Today's target was a response regulator from Bacillaceae, possibly a single domain of it; such proteins relay signals inside bacteria. Residues are numbered sequentially along each chain.

Target sequence: MKRILIIDDEPSICASLEFALEDEYEVESTTDPDQGVQLIKESHYHLCLLDLKIGNRDGLDVLQEIKQEKPGMIVIMITPTARLNRQ

The binder was a nanobody, and its starting design was our first reference.

Starting design: QVKLEESGGGSVQAGGSLRLSCAASGHTSSILAVGWFRQVPGKEREGVARIRPSSGKTWYADSVRDRFTISQDNAKNTVYLQMNSLKLEDTAIYYCTLITWDSSSGYISADVWGQGTQVTVSS

Predicted structure:
């Protein structure tokens, strides 16, 4: 089964993505982007799902670090599109 | 862009029932999962129930198992949360959220939330 890493500082989002994907993929997650980059460096993942904003870090900076470690890593960005008001 | 409309909240006495609705509109993306979360002010959000529309697979938090049922109406693009045997501890703001895949942009949207609907359980 192919392995996916989720890097998102919201545990509830990690849990929802794991639920969405867990029947077809081996899904792992971390809320710490530095741990995420280290996991990618030390292990093989088919795909990384990466939040555009992870606490105080810009997800694009994290993406650059991932690509420096593994240039061929496939990364799909997670967009935080909050519709929290009615107007 | 996806728009969520939550409804069905209100006040009820302990032991009572409520049915929440989450209607999604304006989307062109594949819906991978729909979930209900709840939040008591000052506390972290708690997952309540999830459904995968493609298979009908469900998940429930232990605190609500056997009391809450999540279901879908494919014809109306709507997900329901039937809440039975309500307890004081169920008082919270309930939010519906989506996980979607947009093949044209290549992005996952994982935090699409509505305004929430208040559920208040009294003794």
């Amino acid at each position: 089964m192919k392995r996916i890493l989720i890097i998102d500082d919201e545990p509830s989002i990690c849990a929802s993505l794991e639920f969405a994907l867990e029947d077809e993929y081996e899904v792992e997650s971390t809320t710490d982007p530095d741990q995420g980059v280290q996991l990618i460096k030390e292990s093989h993942y088919h795909l990384c799902l990466l939040d555009l904003k992870i606490g105080n870090r810009d997800g694009l900076d994290v993406l650059q670090e991932i690509k420096q470690e593994k240039p061929g890593m496939i990364v799909i960005m997670i967009t935080p599109t909050a519709r929290l008001n009615r107007q | 862009q996806v728009k969520l409309e939550e409804s069905g909240g209100g006040s009820v006495q302990a032991g009572g029932s409520l049915r929440l609705s989450c209607a999604a509109s304006g989307h062109t993306s594949s819906i991978l999962a729909v979930g209900w979360f709840r939040q008591v002010p000052g506390k972290e959000r708690e997952g309540v129930a999830r459904i995968r529309p493609s298979s009908g697979k469900t998940w429930y938090a232990d605190s609500v198992r056997d009391r809450f049922t999540i279901s879908q109406d494919n014809a109306k693009n709507t997900v329901y949360l039937q809440m039975n045997s309500l307890k004081l501890e169920d008082t919270a703001i309930y939010y519906c959220t989506l996980i979607t895949w947009d093949s044209s942009s290549g992005y996952i949207s994982a935090d699409v939330w509505g305004q929430g609907t208040q559920v208040t359980v009294s003794s």

It sat against a helix and neighboring strands of the target. From CDR2, Arg50, Arg52, Lys57 and Trp59 worked around the target's Phe19, with Arg52 and Lys57 reaching acidic Glu22 and Asp23. From CDR3, Ile99 lay against the target's helix, while Trp101, Tyr107, Ile108 and Ser109 met its strands. Ala33 in CDR1 touched the target's Phe19 and Ala20. Every structure and outcome I describe was computed by a prediction model, not measured, and real binding may differ.

### Mutant 1: A33G, R50H, Y107R

In the reference, Ala33 rested on the target's Phe19 and Ala20. Arg50 covered Ala15, Ser16 and Phe19 and hydrogen-bonded to Ser16, and Tyr107 lay on Met77 and Thr79. This mutant was predicted to bind much more loosely than the reference, which stayed in place. The model could not place the three new residues dependably. Losing surface at 33 and a long charged chain at 50 may have hurt, but the mutations cannot be separated.

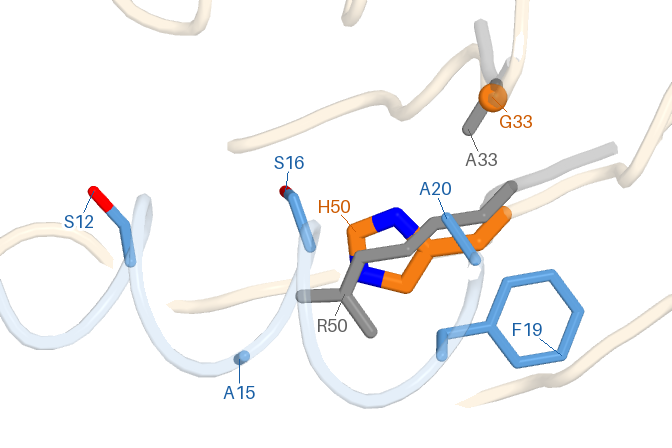
A33G and R50H, with old side chains gray, new ones orange and the target's Ser12, Ala15, Ser16, Phe19 and Ala20 blue. These views use one predicted model apiece and draw its polar contacts as dashes; the description keeps to bonds found in a majority of the models.

### Mutant 2: D102S

Asp102, in CDR3, made no steady contact with the target. Assuming the binder acquired D102S, the complex was predicted to be as stable as before, and the reference was kept. Ser102 made no steady contact either, so it probably mattered little which polar residue stood there.

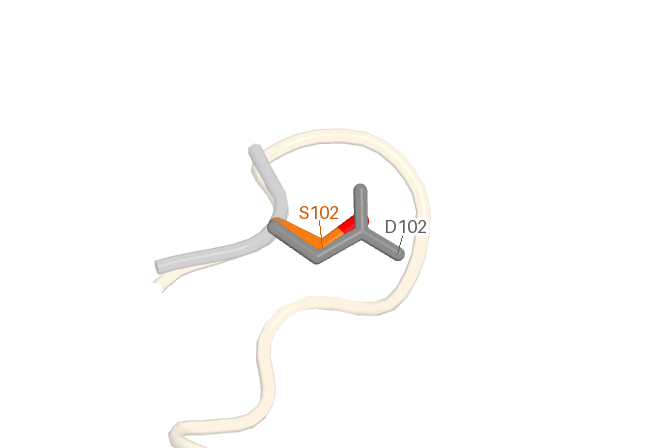
D102S, with no target residue close enough to be drawn.

### Mutant 3: Y107V

Here Tyr107, lying on the target's Met77 and Thr79, was replaced alone. After Y107V, the binder was predicted to hold the target about as tightly as the reference did, and the reference stayed. Val107 only grazed Ile76, Met77 and Thr79. The tyrosine's larger surface seemed to add little in this pose.

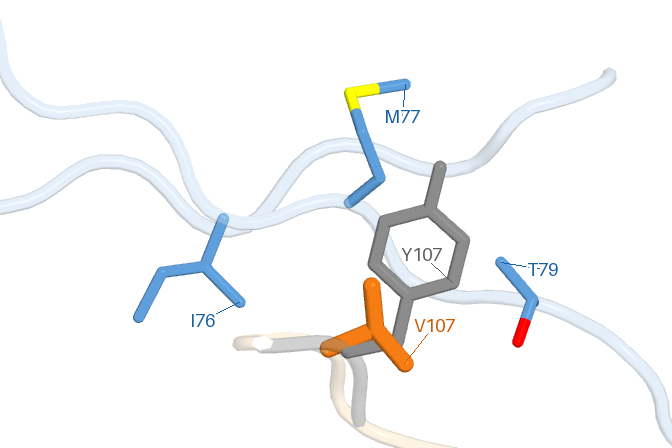
Y107V beside the target's Ile76, Met77 and Thr79.

### Mutant 4: A110L

Ala110 made only slight contact with the target's Ile13, Ile78 and Thr79. The A110L mutant was predicted to bind on par with the reference, which we retained. Leu110 now lay against Leu17 and Ile78, Arg52 gained a salt bridge with Glu24, and Ile99 reached Ala20. The added contacts brought no predicted gain, and the model did not show why.

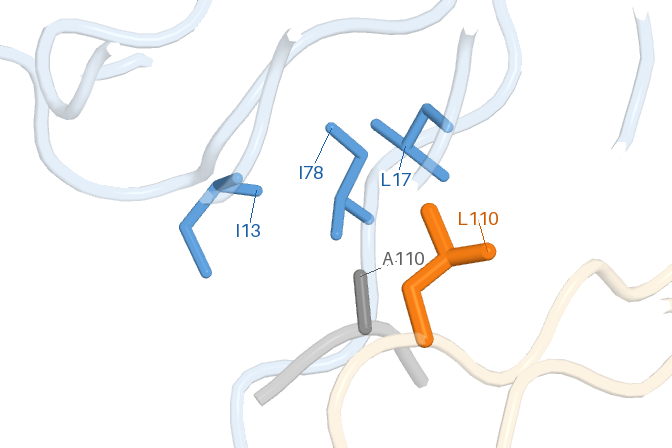
A110L beside the target's Ile13, Leu17 and Ile78.

### Mutant 5: I99M

Ile99, in CDR3, lay against the target's Ser16 and Leu17. Assuming the binder acquired I99M, the complex was predicted to be less stable, so the reference did not change. Met99 had no dependable placement. Methionine is also greasy, but longer and more flexible, and may have fitted this spot less well.

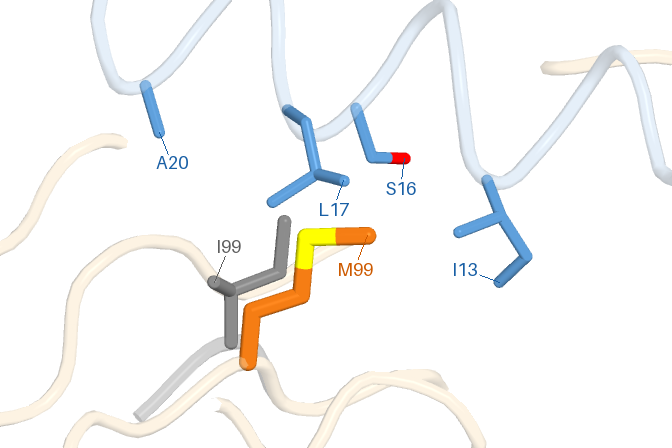
I99M near the target's Ile13, Ser16, Leu17 and Ala20.

### Mutant 6: Y107F

Back to Tyr107 on the target's Met77 and Thr79, this time removing only its hydroxyl. After Y107F, the binder was predicted to hold on about as tightly as the reference, which remained. Phe107 covered the same two residues, and Ala110 now touched Ile13. The hydroxyl was apparently dispensable here.

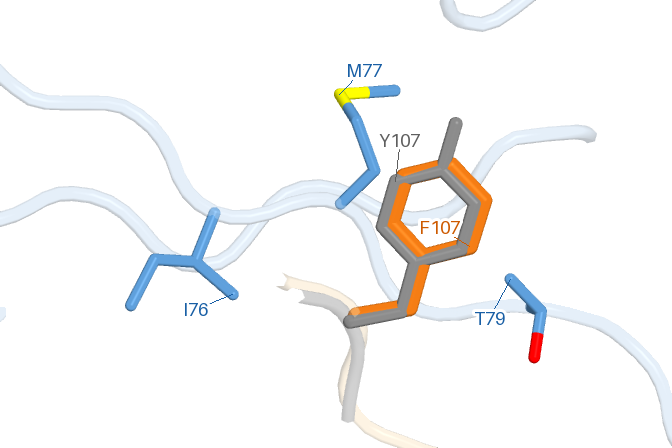
Y107F beside the target's Ile76, Met77 and Thr79.

### Mutant 7: S103D, A110P

Ser103 had no steady target contact, and Ala110 only brushed Ile13, Ile78 and Thr79. This double mutant was predicted to bind more loosely than the reference, which was kept. Neither new residue was placed with confidence. Proline stiffens a backbone, which may have disturbed the loop, but S103D could have contributed too.

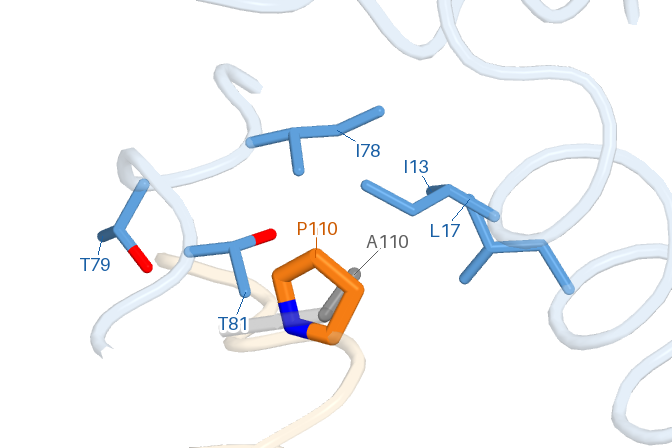
A110P near the target's Ile13, Leu17, Ile78, Thr79 and Thr81.

### Mutant 8: R52G, I99L, D111E

Arg52 bridged to the target's Asp23, hydrogen-bonded to the backbone of Phe19 and Ala20, and lay on Phe19. Ile99 touched Ser16 and Leu17, and Asp111 touched Ile13. Assuming the binder acquired all three mutations, the complex was predicted to be less stable, leaving the reference as it was. No new residue was reliably placed. Glycine has no side chain to replace arginine's charge, a plausible part of the loss, though the other two mutations may share it.

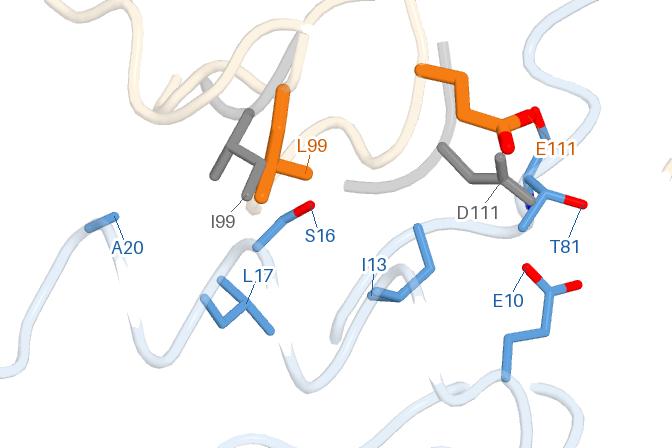
I99L and D111E near the target's Glu10, Ile13, Ser16, Leu17, Ala20 and Thr81.

### Mutant 9: R52N, D111Y

The same Arg52, with its bridge to the target's Asp23, was changed together with Asp111, which touched Ile13. After R52N and D111Y, the binder was predicted to hold about as tightly as the reference, which carried on. Asn52 kept only Phe19, while Tyr111 covered Thr81 and Leu84. Lys57 also reached Phe19, and Ala110 reached Ile13. Tyrosine's larger surface may have offset the lost charge.

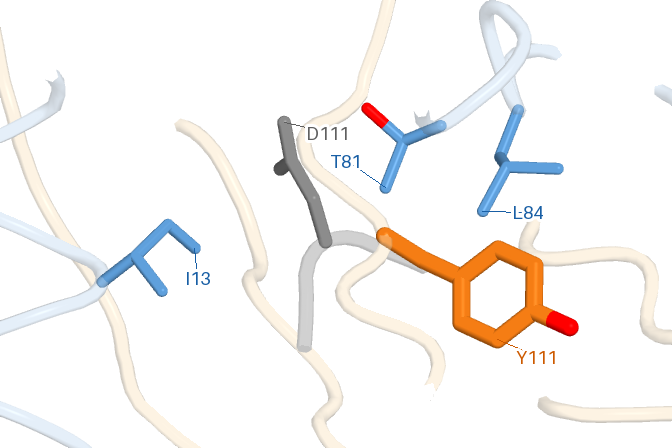
D111Y beside the target's Ile13, Thr81 and Leu84.

### Mutant 10: R50F

Arg50 covered the target's Ala15, Ser16 and Phe19 and hydrogen-bonded to Ser16. The R50F mutant was predicted to bind more loosely than the reference, and we did not adopt it. Phe50 could not be placed dependably. Phenylalanine has neither arginine's charge nor its hydrogen-bonding ability, which may explain the drop.

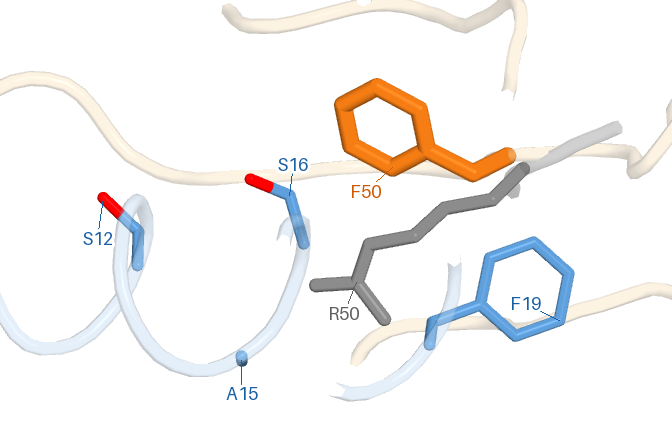
R50F near the target's Ser12, Ala15, Ser16 and Phe19.

### Mutant 11: R52K, Y107R, D111Y

Three familiar positions changed together: Arg52 at the target's Phe19, Ala20 and Asp23, Tyr107 on Met77 and Thr79, and Asp111 on Ile13. Assuming the binder acquired them, the complex was predicted to be more stable, so all three mutations were carried forward in a new reference. The pose shifted. Lys52 bridged to Glu22 and Asp23 and stayed bonded to Phe19's backbone; Arg107 lay on Ile76 and Tyr111 on Leu17. Phe37 gained Ile13 and Ser16, while Trp101 lost Ile76. Lysine kept the positive charge, but no single mutation can claim the gain.

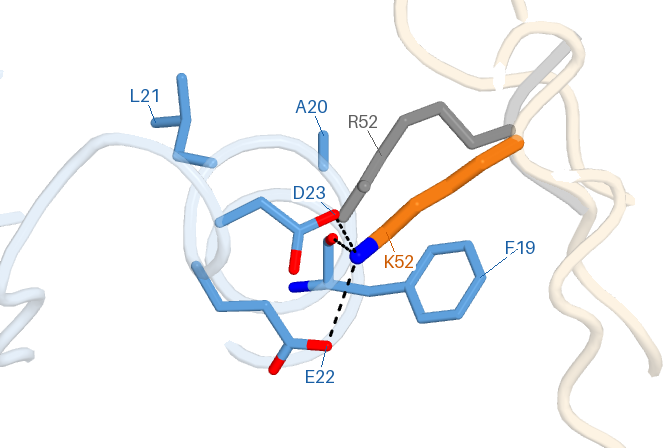
R52K beside the target's Phe19, Ala20, Leu21, Glu22 and Asp23.

### Mutant 12: G106D

Gly106, in CDR3, had no steady target contact. After G106D, the binder was predicted to hold the target more tightly than the reference did, and G106D was carried forward. Asp106 formed a salt bridge with the target's Lys2, hydrogen-bonded to Tyr25 and His46, and lay against His46; Trp113 let go of Ala82. A negative charge near a lysine is a likely reason.

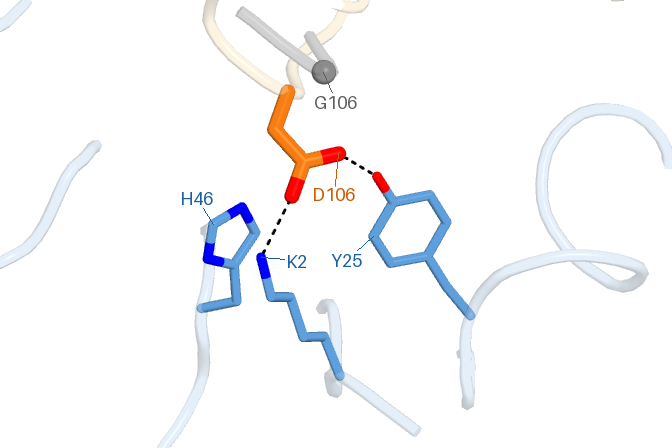
G106D beside the target's Lys2, Tyr25 and His46.

### Mutant 13: A33V, S109L

Ala33 touched the target's Phe19 and Ala20, while Ser109 had no steady contact in the current pose. This mutant was predicted to bind more tightly than the reference, and both mutations were carried forward. The pose shifted again. Val33 added Ser16 to its contacts; Leu109 lay on Leu49 and Ile76 and paired backbone to backbone with Met77 and Thr79. Lys52 now bridged to Glu24, although Phe37 lost Ile13 and Ser16. Greasier side chains against greasy target residues probably helped, but the shares are unknown.

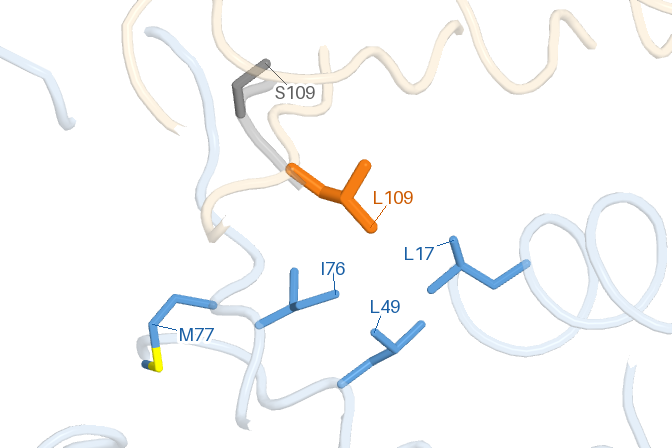
S109L, with the old binder laid onto the new pose, near the target's Leu17, Leu49, Ile76 and Met77.

### Mutant 14: R107Y, Y111D

In this pose Arg107 paired through its backbone with the target's Met77. Tyr111 covered Ile13, Ile78, Thr79 and Pro80, and its backbone paired with Thr79 and Thr81. Assuming the binder acquired R107Y and Y111D, the complex was predicted to be less stable, and the reference stood. The backbone pairing survived at both positions, but Asp111 lost all the side-chain packing. A small charged residue suits that greasy surface poorly, a likely cause, though R107Y was not tested apart.

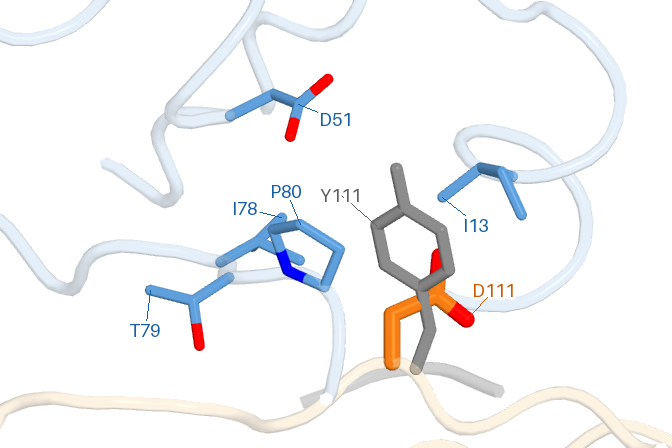
Y111D near the target's Ile13, Asp51, Ile78, Thr79 and Pro80.

### Mutant 15: K52N, R107E, L109I

Lys52 touched the target's Phe19 and Ala20 and bridged to Glu24. Arg107 paired with Met77's backbone, and Leu109 covered Leu49 and Ile76. After these three mutations, the binder was predicted to hold on more loosely than the reference did, so none was kept. Asn52 retained only Phe19. Glu107 kept its backbone pairing, as did Ile109, which also gained Ile78. Losing lysine's charge beside acidic residues may have cost most, but the trio cannot be untangled.

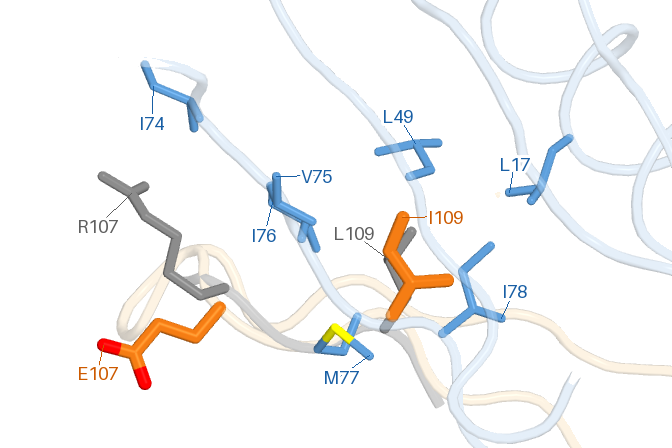
R107E and L109I near the target's Leu17, Leu49, Ile74, Val75, Ile76, Met77 and Ile78.

### Mutant 16: W59Y, R107F, Y111I

Trp59 lay on the target's Phe19, Arg107 paired with Met77's backbone, and Tyr111 spanned Ile13, Ile78, Thr79 and Pro80. This mutant was predicted to bind more loosely than the reference, which held its place. Tyr59 and Phe107 kept their contacts, but Ile111 kept only Ile13 and Ile78 and lost its backbone pairing. Isoleucine's smaller surface may be to blame, without clearing the other two.

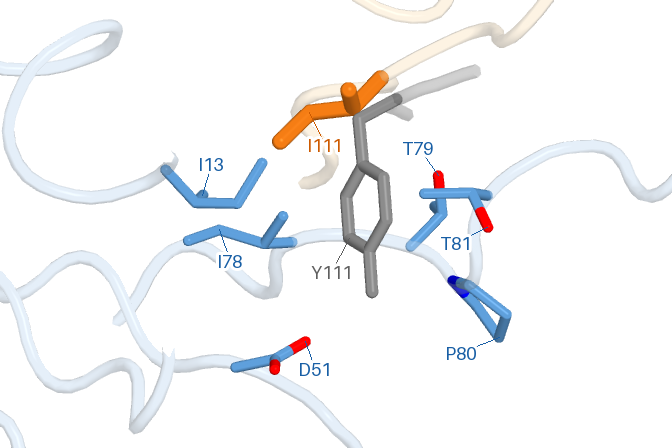
Y111I near the target's Ile13, Asp51, Ile78, Thr79, Pro80 and Thr81.

### Mutant 17: T97N

Thr97, early in CDR3, had no steady target contact. Assuming the binder acquired T97N, the complex was predicted to be more stable, and T97N joined the reference. Asn97 came only marginally close to Ile13 and Ser16, while Ile99 now touched Ile13. Those small changes hardly explain the gain.

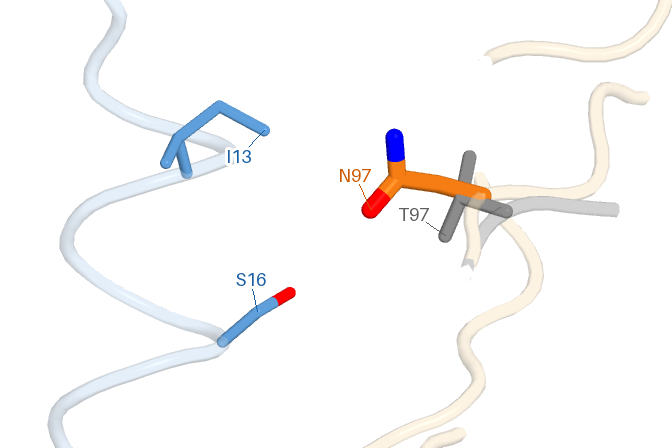
T97N near the target's Ile13 and Ser16.

### Mutant 18: L109S

Leu109 lay on the target's Leu49 and Ile76, its backbone paired with Met77 and Thr79. After L109S, the binder was predicted to hold on much more loosely than the reference did, so Leu109 stayed. The pose shifted, and Ser109 had no steady contact. Lys57 lost its bond to Phe19's backbone, though Lys52 gained a bridge to Asp23. Small, polar serine probably could not replace leucine's greasy contact.

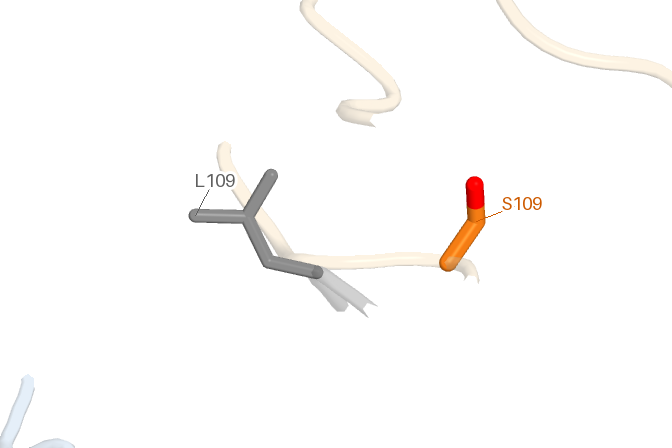
L109S, with the old binder laid onto the new pose and no target residue close enough to be drawn.

### Mutant 19: K52H, L109H, V112H

Lys52 bridged to the target's Glu24, Leu109 covered Leu49 and Ile76, and Val112 grazed Thr81. This triple mutant was predicted to bind much more loosely than the reference, which was left unchanged. His52 kept Phe19 and Ala20 but no salt bridge; His109 kept only a hydrogen bond to Thr79; His112 touched nothing steadily. Polar histidine in place of leucine is a likely contributor, but the three mutations came together.

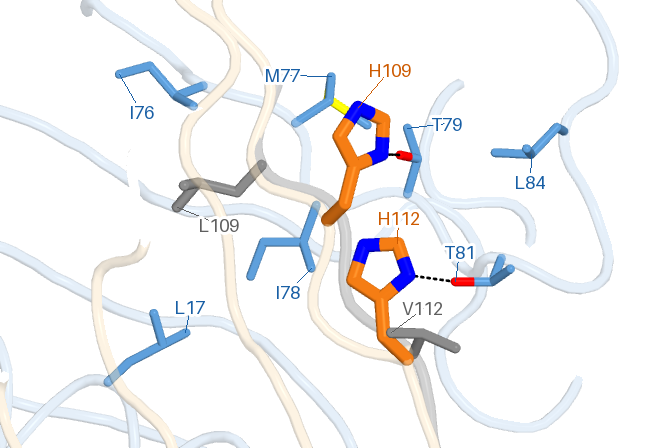
L109H and V112H near the target's Leu17, Ile76, Met77, Ile78, Thr79, Thr81 and Leu84.

### Where the design ended

The best design was therefore the reference from T97N, carrying A33V, R52K, T97N, G106D, Y107R, S109L and D111Y. It was predicted to bind far more tightly than the starting design.

Final design: QVKLEESGGGSVQAGGSLRLSCAASGHTSSILVVGWFRQVPGKEREGVARIKPSSGKTWYADSVRDRFTISQDNAKNTVYLQMNSLKLEDTAIYYCNLITWDSSSDRILAYVWGQGTQVTVSS

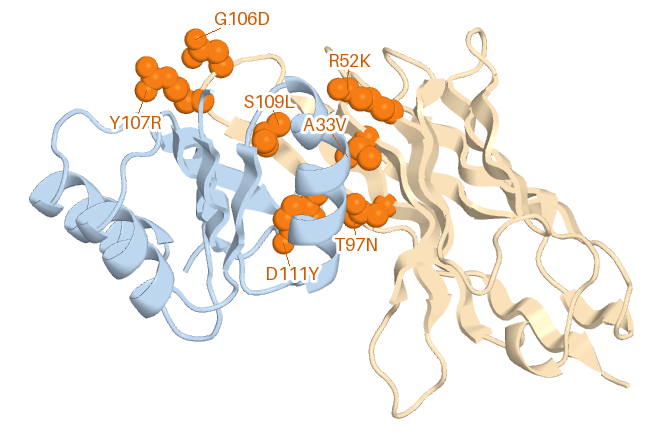
The whole final complex, target pale blue and binder pale orange, with side chains that differ from the start as orange spheres.

### What this target wants from a binder

The predictions favored a greasy CDR3 against the target's strands. Leucine at 109 had the clearest support: serine alone cost a great deal, and histidine appeared in another much weaker mutant. At 111, tyrosine offered broad contact; aspartate and isoleucine there came with weaker mutants, always alongside other mutations. Isoleucine at 99 was worth keeping, since methionine alone did worse.

Around the target's helix, the predictions favored a positive charge at 52, facing Glu22, Asp23 and Glu24, though asparagine was tolerated once alongside D111Y. Lys57 made similar contacts but was never varied. Arg50 looked worth keeping, since phenylalanine alone did worse. Its hydrogen bond to Ser16 was not sufficient, because it also appeared in weaker mutants. Valine at 33 filled space beside Phe19 and Ala20, but its benefit was never isolated from S109L.

Some positions remained less clear. Aspartate at 106 helped on its own, yet its bridge to Lys2 was not among the final complex's confident contacts. Asparagine at 97 helped without an obvious reason. Position 107 accepted several side chains early on and later touched the target mainly through its backbone. At 110, leucine was tolerated, while proline appeared only in a weaker double mutant. Above all, the predictions advise against putting small or polar residues where the binder meets the target's greasy strands, and against giving up positive charge beside its acidic helix end.